Reading a nanobody interface on an ANTAR domain-containing protein

The surface this nanobody covers is mostly helical, with a short loop running between helices. It belongs to an ANTAR domain-containing protein from Sphingomonadaceae, and it mixes oily leucines and methionines with charged and polar side chains.

The target sequence is: MNPDDDDRSMRRRELLDSLKITRTIFARAGDVARATKLELGIQMLLDQRVSDRMLDLLAQSAAIAARDAAELVPAERH

The starting nanobody is: EVQLVESGGGLVQPGGSLTLSCAASGSSISGYYMAWYRQAPGKKRELVAEISSGGRTRYMDSVKGRFTISRDNAKNSVYLQMNSLRAEDTAVYYCAAGGLDSRGYVLFHWGQGTLVTVSS

Predicted complex (target, then binder):
Amino acid sequence: MNPDDDDRSMRRRELLDSLKITRTIFARAGDVARATKLELGIQMLLDQRVSDRMLDLLAQSAAIAARDAAELVPAERH
Amino acid sequence: EVQLVESGGGLVQPGGSLTLSCAASGSSISGYYMAWYRQAPGKKRELVAEISSGGRTRYMDSVKGRFTISRDNAKNSVYLQMNSLRAEDTAVYYCAAGGLDSRGYVLFHWGQGTLVTVSS
């Protein structure tokens, strides 16, 4: 049994959820370029063709996209 | 944008060898994760071999010891040396490139594929 398969499935699921949320934020803000790049990541995860290395790249990208999307959300207490 | 073109596919007998090539254009592949996938009729596309930007390789179990992925960043190319070919290796083989742009957003590109047929 390869424990990486179970961890990989959970990682894929969490990553997919993150990408969908941030894609939606960029789409609502009219940022088609960033929304399109996030849609690419979503489609890669849905097609189940990604290697562990691609998961690492997508995770890095998701973290950056989440930070950028947070800057677009209005009405922060700061 | 990087564009990927595969070549080297063809008809070969079991036990034979082929070298697949993937020529990249539009951008340098240095810094890119590169991989070979394959898709047999009626099956899901599957990862065959991968090579990191630093040269670390990984292979699916059924091809270990028979296939070798390599990259030549100066020629902007990636290769798959396939030895001891078997009928189950028959598939369309795709080159893929993955990376991040300057903002850290994912880039991913496929080639059009090259057909490998292993038949007696």

Residues are numbered sequentially along each chain, without an antibody numbering scheme. Nothing here is measured: the structures are computed, and each outcome comes from comparing how the predicted interfaces rank. The binder meets the target mainly through its variable loops, CDR1, CDR2 and CDR3, and each mutant is made from the best design so far.

Problem: What happens when we change the binder's tyrosine 105 to serine, in CDR3?

Solution: Predicted binding is greatly reduced. The tyrosine lies against the target's Arg34, Lys37, Leu38, Ile64 and Ala65 and forms a hydrogen bond with Asp68. With serine, the binder cannot be placed reliably, probably because so short a side chain can neither cover that patch nor reach the aspartate. We keep tyrosine.

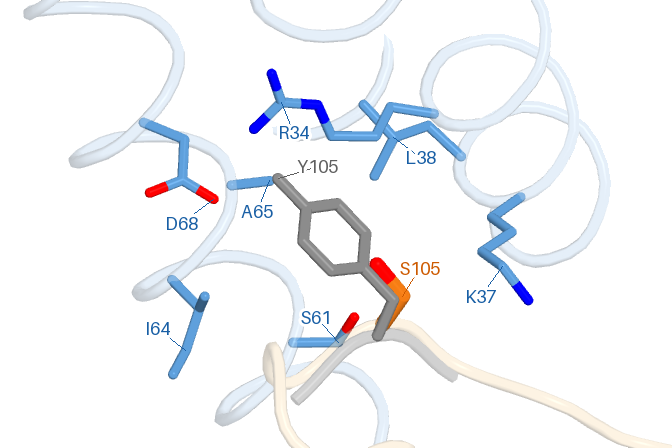
Tyrosine 105 to serine, overlaid on the earlier pose, with the old side chain gray, the new one orange and target residues including Lys37, Leu38 and Asp68 blue. Only one of the repeated predictions is pictured each time, with dashes for its possible hydrogen bonds; the text goes by what most predictions agree on, which may be fewer bonds.

Problem: How does the design respond to arginine 56 to histidine, in CDR2?

Solution: Predicted binding is essentially unchanged. The binder's arginine sits near another positive charge, target Arg53, which histidine only grazes. Easing that repulsion brings no evident benefit, so it may cost little in the first place. Arg56 stays.

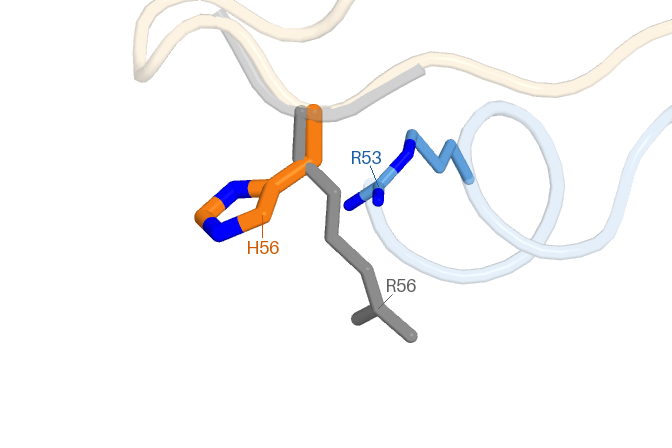
Arginine 56 to histidine, beside target Arg53.

Problem: What do you expect from tyrosine 33 to isoleucine, in CDR1?

Solution: This edit improves predicted binding. Tyrosine hydrogen-bonds to target Ser51 and rests on Arg53 and Met54. Isoleucine gives up the hydrogen bond and settles against Arg53 and Leu57, while the binder's Glu50 gains a salt bridge to Arg53. The smaller, branched side chain plausibly suits the oily surface and leaves room for those charges to pair. We carry Ile33 forward.

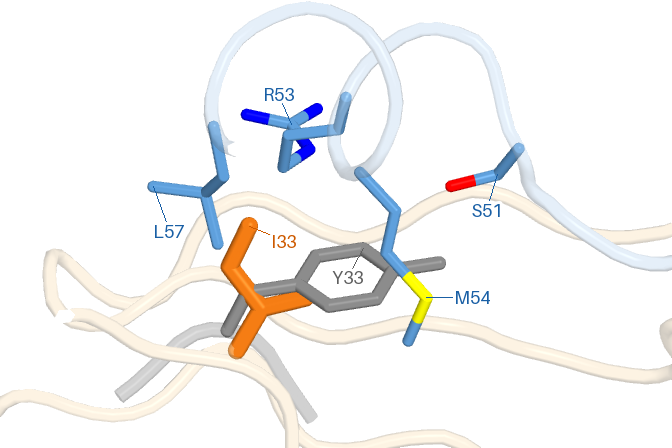
Tyrosine 33 to isoleucine, with target Ser51, Arg53, Met54 and Leu57.

Problem: Suppose we change valine 106 to alanine, in CDR3. What follows?

Solution: Predicted binding stays about the same. Both residues touch target Leu58, and both hydrogen-bond to Ser61 through the backbone. Valine's extra methyl groups seem to add little in this setting, but with no gain from removing them, valine remains.

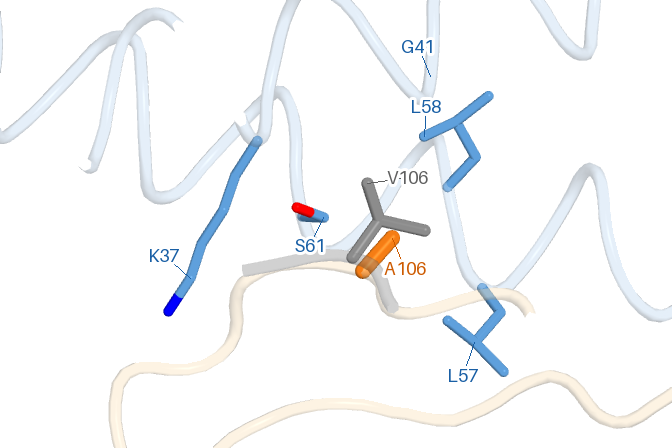
Valine 106 to alanine, near target Leu57, Leu58 and Ser61.

Problem: What is the effect of aspartate 101 to leucine, also in CDR3?

Solution: It sharply reduces predicted binding. The aspartate forms a salt bridge with target Lys37, whereas the mutant has no dependable placement on the target. Leucine is similarly branched but uncharged, which suggests that the charge is what matters. Asp101 is retained.

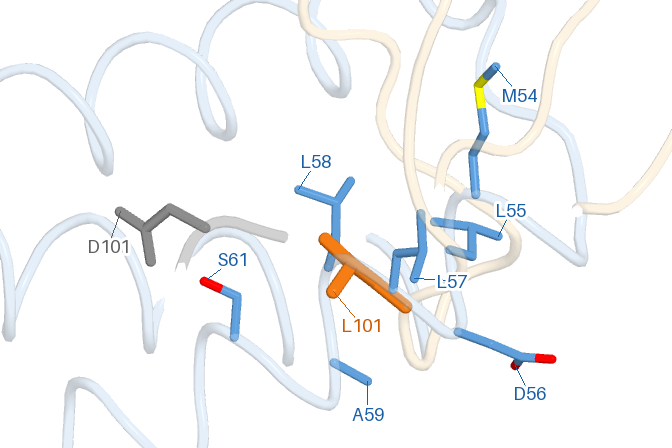
Aspartate 101 to leucine, overlaid on the earlier pose, with target residues including Met54, Leu57, Leu58 and Ser61.

Problem: Where does glycine 99 to tyrosine, in CDR3, leave us?

Solution: With reduced predicted binding. Glycine hardly reaches target Leu57, and the much larger tyrosine does no more. The binder's Ile33 even picks up contact with target Met54, so the contacts do not explain the loss. We keep glycine.

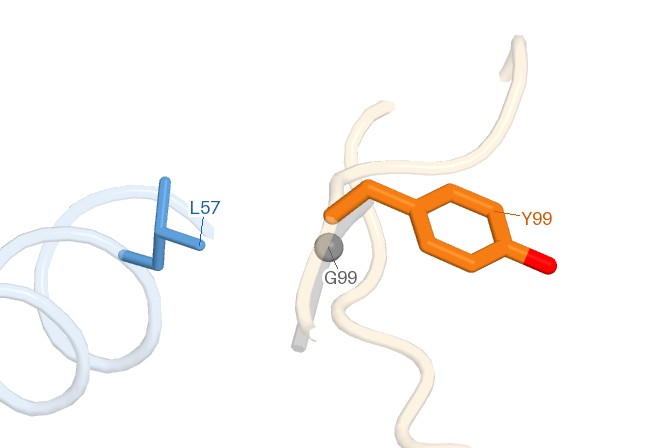
Glycine 99 to tyrosine, beside target Leu57.

Problem: And what about glycine 99 to aspartate?

Solution: Predicted binding is reduced by a wide margin, and no trustworthy arrangement of the complex emerges. Glycine has almost no target contact to lose, yet both an aromatic and an acidic replacement fare worse. Perhaps the loop needs the backbone freedom that glycine allows. Gly99 stays.

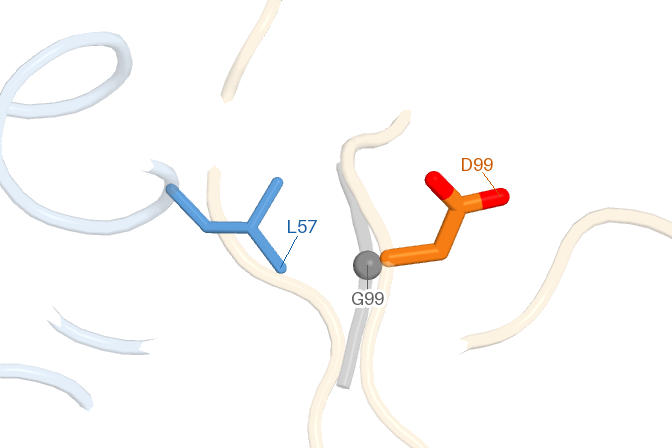
Glycine 99 to aspartate, beside target Leu57.

Problem: What comes of reversing a charge in CDR2, with arginine 58 to aspartate?

Solution: Predicted binding is improved. The arginine forms a salt bridge with target Asp52, and the aspartate pairs with neighboring Arg53 instead. A likely advantage is that Arg53, already near the binder's positive Arg56, now has more negative surroundings. Asp58 joins Ile33 in the best design so far.

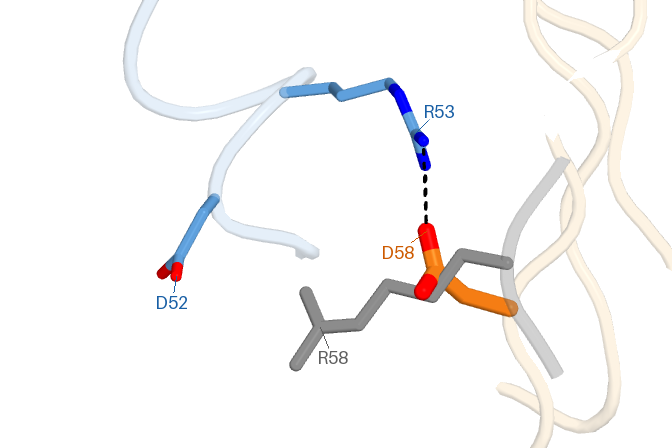
Arginine 58 to aspartate, with target Asp52 and Arg53.

Problem: With Asp58 in place, what does valine 106 to alanine do?

Solution: This time predicted binding is greatly improved. Alanine keeps the backbone hydrogen bond to target Ser61 but loses contact with Leu58. Elsewhere, the binder's framework engages target Gln48, with Tyr37 resting against it and Arg45 hydrogen-bonding to it, and the binder's Phe108 reaches target Gly41.

The smaller side chain may let the nanobody seat itself differently. Only position 58 distinguishes this mutant from the earlier alanine mutant, so the value of an edit can depend on a residue in another loop. We carry Ala106 forward.

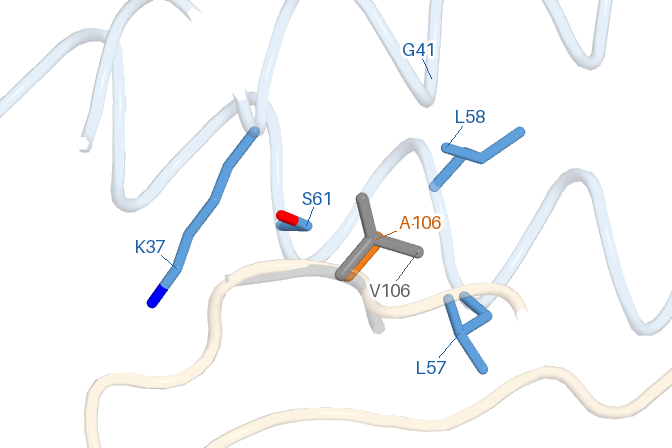
Valine 106 to alanine, with target Gly41, Leu58 and Ser61 among the residues shown.

Problem: How does serine 52 to arginine, in CDR2, fare?

Solution: Predicted binding is much reduced. Serine sits against target Arg53, and arginine keeps that contact while bringing a like charge close. The binder's Tyr37 and Arg45 lose target Gln48, its Leu47 loses Ser51, and Arg45 ends up near the target's positive Arg49. New contacts, from binder Ala106 to target Leu58 and binder Trp110 to Arg49, do not compensate. Repulsion probably shifts the interface, and we keep serine.

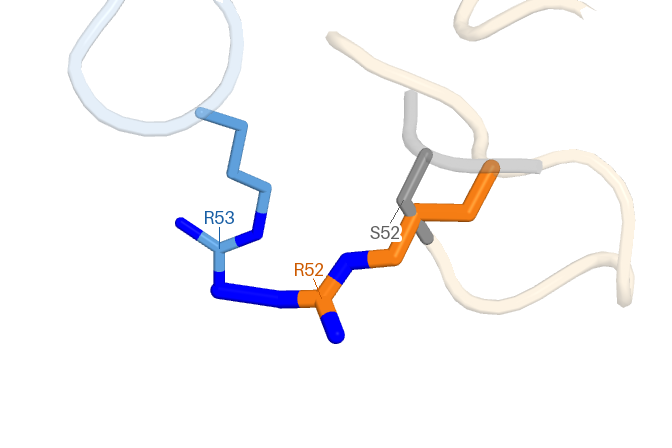
Serine 52 to arginine, beside target Arg53.

Problem: Back in CDR1, what happens with isoleucine 33 to leucine?

Solution: The edit leaves predicted binding about level. In the best design so far, isoleucine touches target Arg53, Met54 and Leu57. Leucine misses Leu57 but keeps the others, so a hydrophobic side chain of this size appears sufficient despite different branching. Ile33 remains.

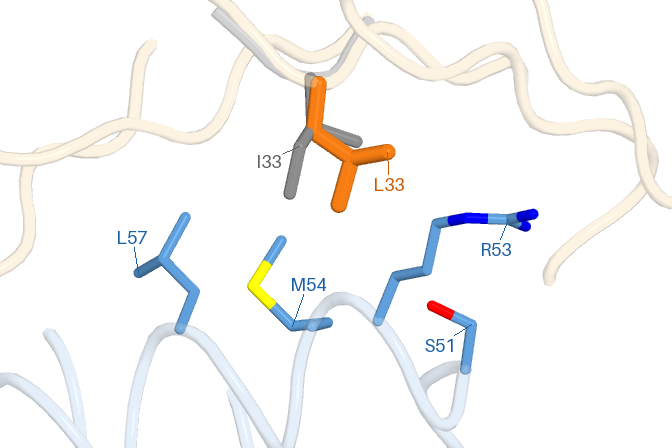
Isoleucine 33 to leucine, with target Ser51, Arg53, Met54 and Leu57.

Problem: What would you predict for alanine 106 to leucine, in CDR3?

Solution: Predicted binding is reduced. Leucine keeps the backbone hydrogen bond to target Ser61, adds another to Lys37 and reaches Leu40 and Met44. However, the binder's Phe108 loses target Gly41 and Leu58, and its Arg45 no longer bonds to target Gln48. Bulk here seems to win local contacts at the expense of the wider fit. Alanine stays.

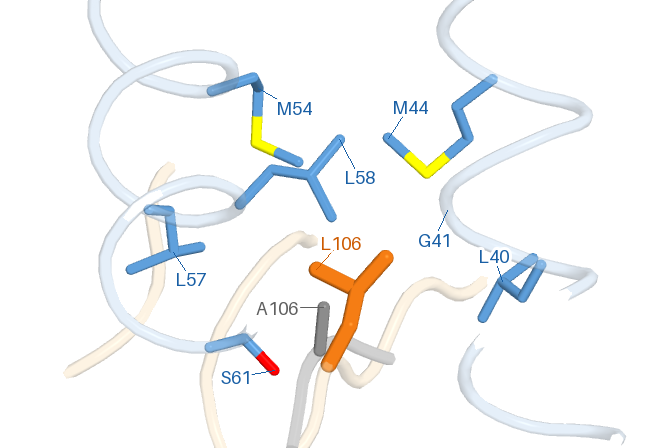
Alanine 106 to leucine, with target residues including Leu40, Gly41, Met44 and Ser61.

Problem: What does isoleucine 33 to histidine do in CDR1?

Solution: It reduces predicted binding severely. Histidine touches target Arg53 but not Met54 or Leu57. The salt bridge from binder Asp58 to Arg53 disappears, as do the contacts of binder Tyr37 and Arg45 with target Gln48. A flat, polar ring is probably a poor match for this oily spot, and we keep isoleucine.

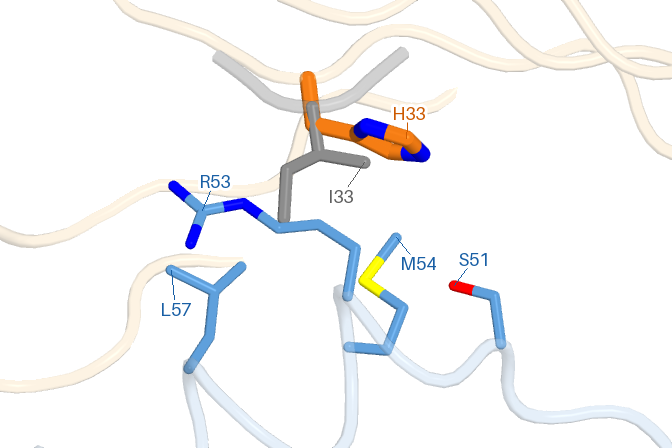
Isoleucine 33 to histidine, with target Ser51, Arg53, Met54 and Leu57.

Problem: How does the design take tyrosine 105 to isoleucine, in CDR3?

Solution: Predicted binding is greatly reduced. Isoleucine still meets target Arg34, Lys37, Leu38 and Ala65, but loses Ile64 and the hydrogen bond to Asp68. The binder's Leu107 gains target Lys37, while its Phe108 loses target Leu40. Together with the serine mutant, this suggests that neither a hydroxyl nor hydrophobic bulk is enough alone. Tyrosine, which offers both with a longer reach, stays.

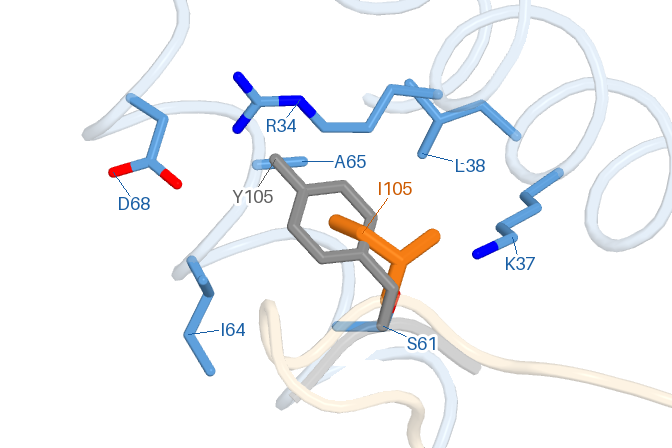
Tyrosine 105 to isoleucine, with target residues including Arg34, Leu38, Ile64 and Asp68.

Problem: What follows from glutamate 50 to tryptophan, in CDR2?

Solution: A large reduction in predicted binding. Glutamate hydrogen-bonds to target Ser51 and pairs with Arg53, while the mutant cannot be positioned with confidence. A bulky, neutral ring cannot form the salt bridge and may also crowd the site, though this mutant cannot separate those effects. Glu50 is retained.

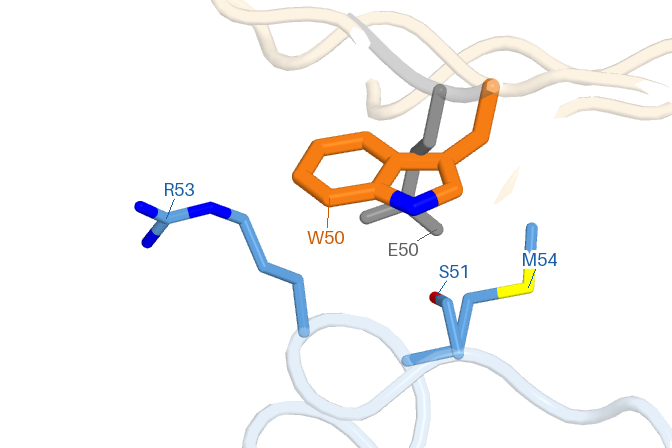
Glutamate 50 to tryptophan, with target Ser51, Arg53 and Met54.

Problem: What is the result of arginine 103 to serine, in CDR3?

Solution: Predicted binding is effectively unchanged. The arginine lies near the like charge of target Arg34, and serine merely brushes Ile64. As at binder position 56, removing an apparent repulsion gains nothing clear, perhaps because flexible arginines can turn toward water. We keep Arg103.

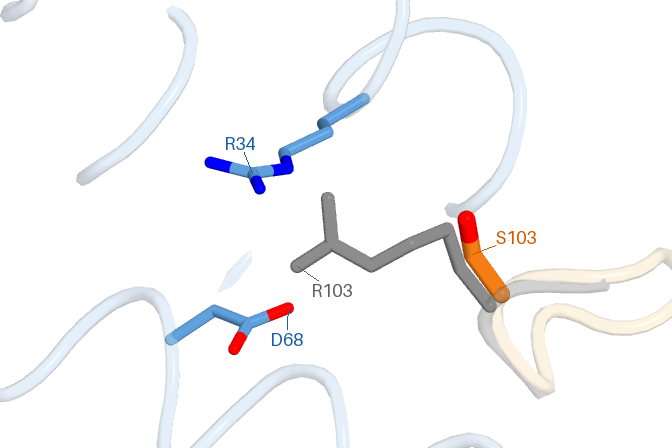
Arginine 103 to serine, with target Arg34 and Asp68.

Problem: What do you expect from isoleucine 33 to glutamate, in CDR1?

Solution: This mutant has reduced predicted binding. Glutamate rests against target Arg53 without forming a salt bridge, and gives up Met54 and Leu57. The binder's Glu50 gains packing against Arg53, but its Asp58 loses the salt bridge there, its Gly104 loses a backbone hydrogen bond to target Ser61, and its Phe108 leaves target Leu40. Even beside an arginine, this position seems better served by hydrophobic contact. Isoleucine stays.

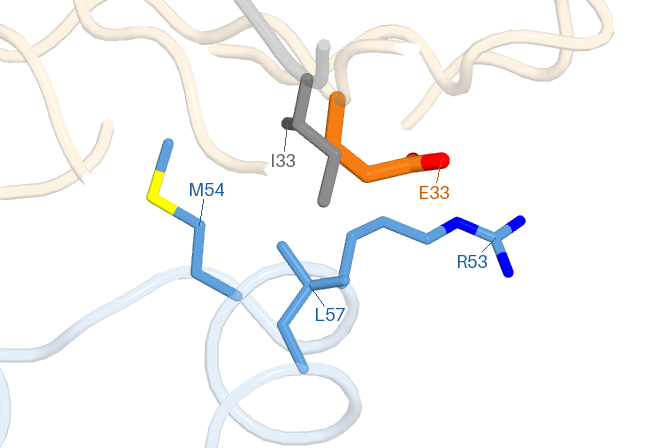
Isoleucine 33 to glutamate, with target Arg53, Met54 and Leu57.

The best design overall combines tyrosine 33 to isoleucine, arginine 58 to aspartate and valine 106 to alanine. Its predicted binding is greatly improved over the start, and its interface is modelled with confidence.

Its sequence is: EVQLVESGGGLVQPGGSLTLSCAASGSSISGYIMAWYRQAPGKKRELVAEISSGGRTDYMDSVKGRFTISRDNAKNSVYLQMNSLRAEDTAVYYCAAGGLDSRGYALFHWGQGTLVTVSS

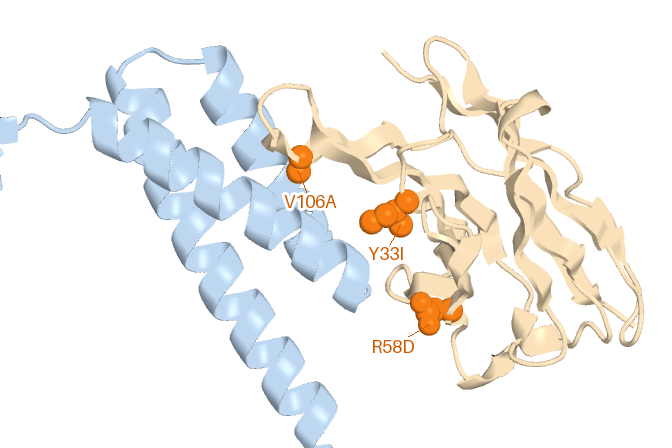
The whole final complex, with the target pale blue, the binder pale orange and the side chains that differ from the start as orange spheres.

So what does this target want from a binder? Along its helices, the predictions favor a CDR3 with tyrosine at 105, covering the patch around target Leu38 and bonding to Asp68, and aspartate at 101 to pair with target Lys37. They favor glycine at 99 and, once Asp58 is present, a small alanine at 106. In that arrangement the binder's Phe108 lies across target Leu40, Gly41, Met44, Met54 and Leu58, and its framework reaches target Gln48, although no edit tests those binder residues directly.

Around target Arg53, the predictions favor acidic side chains at binder positions 50 and 58, serine over arginine at 52, and a medium-sized hydrophobic residue, isoleucine or leucine, at 33. Positions 56 and 103 tolerate the replacements tried. The choices to avoid, by these predictions, are positive charge at 52 or 58, a ring or an acid at 33, bulk at 50 or 106, and giving up Gly99, Asp101 or Tyr105.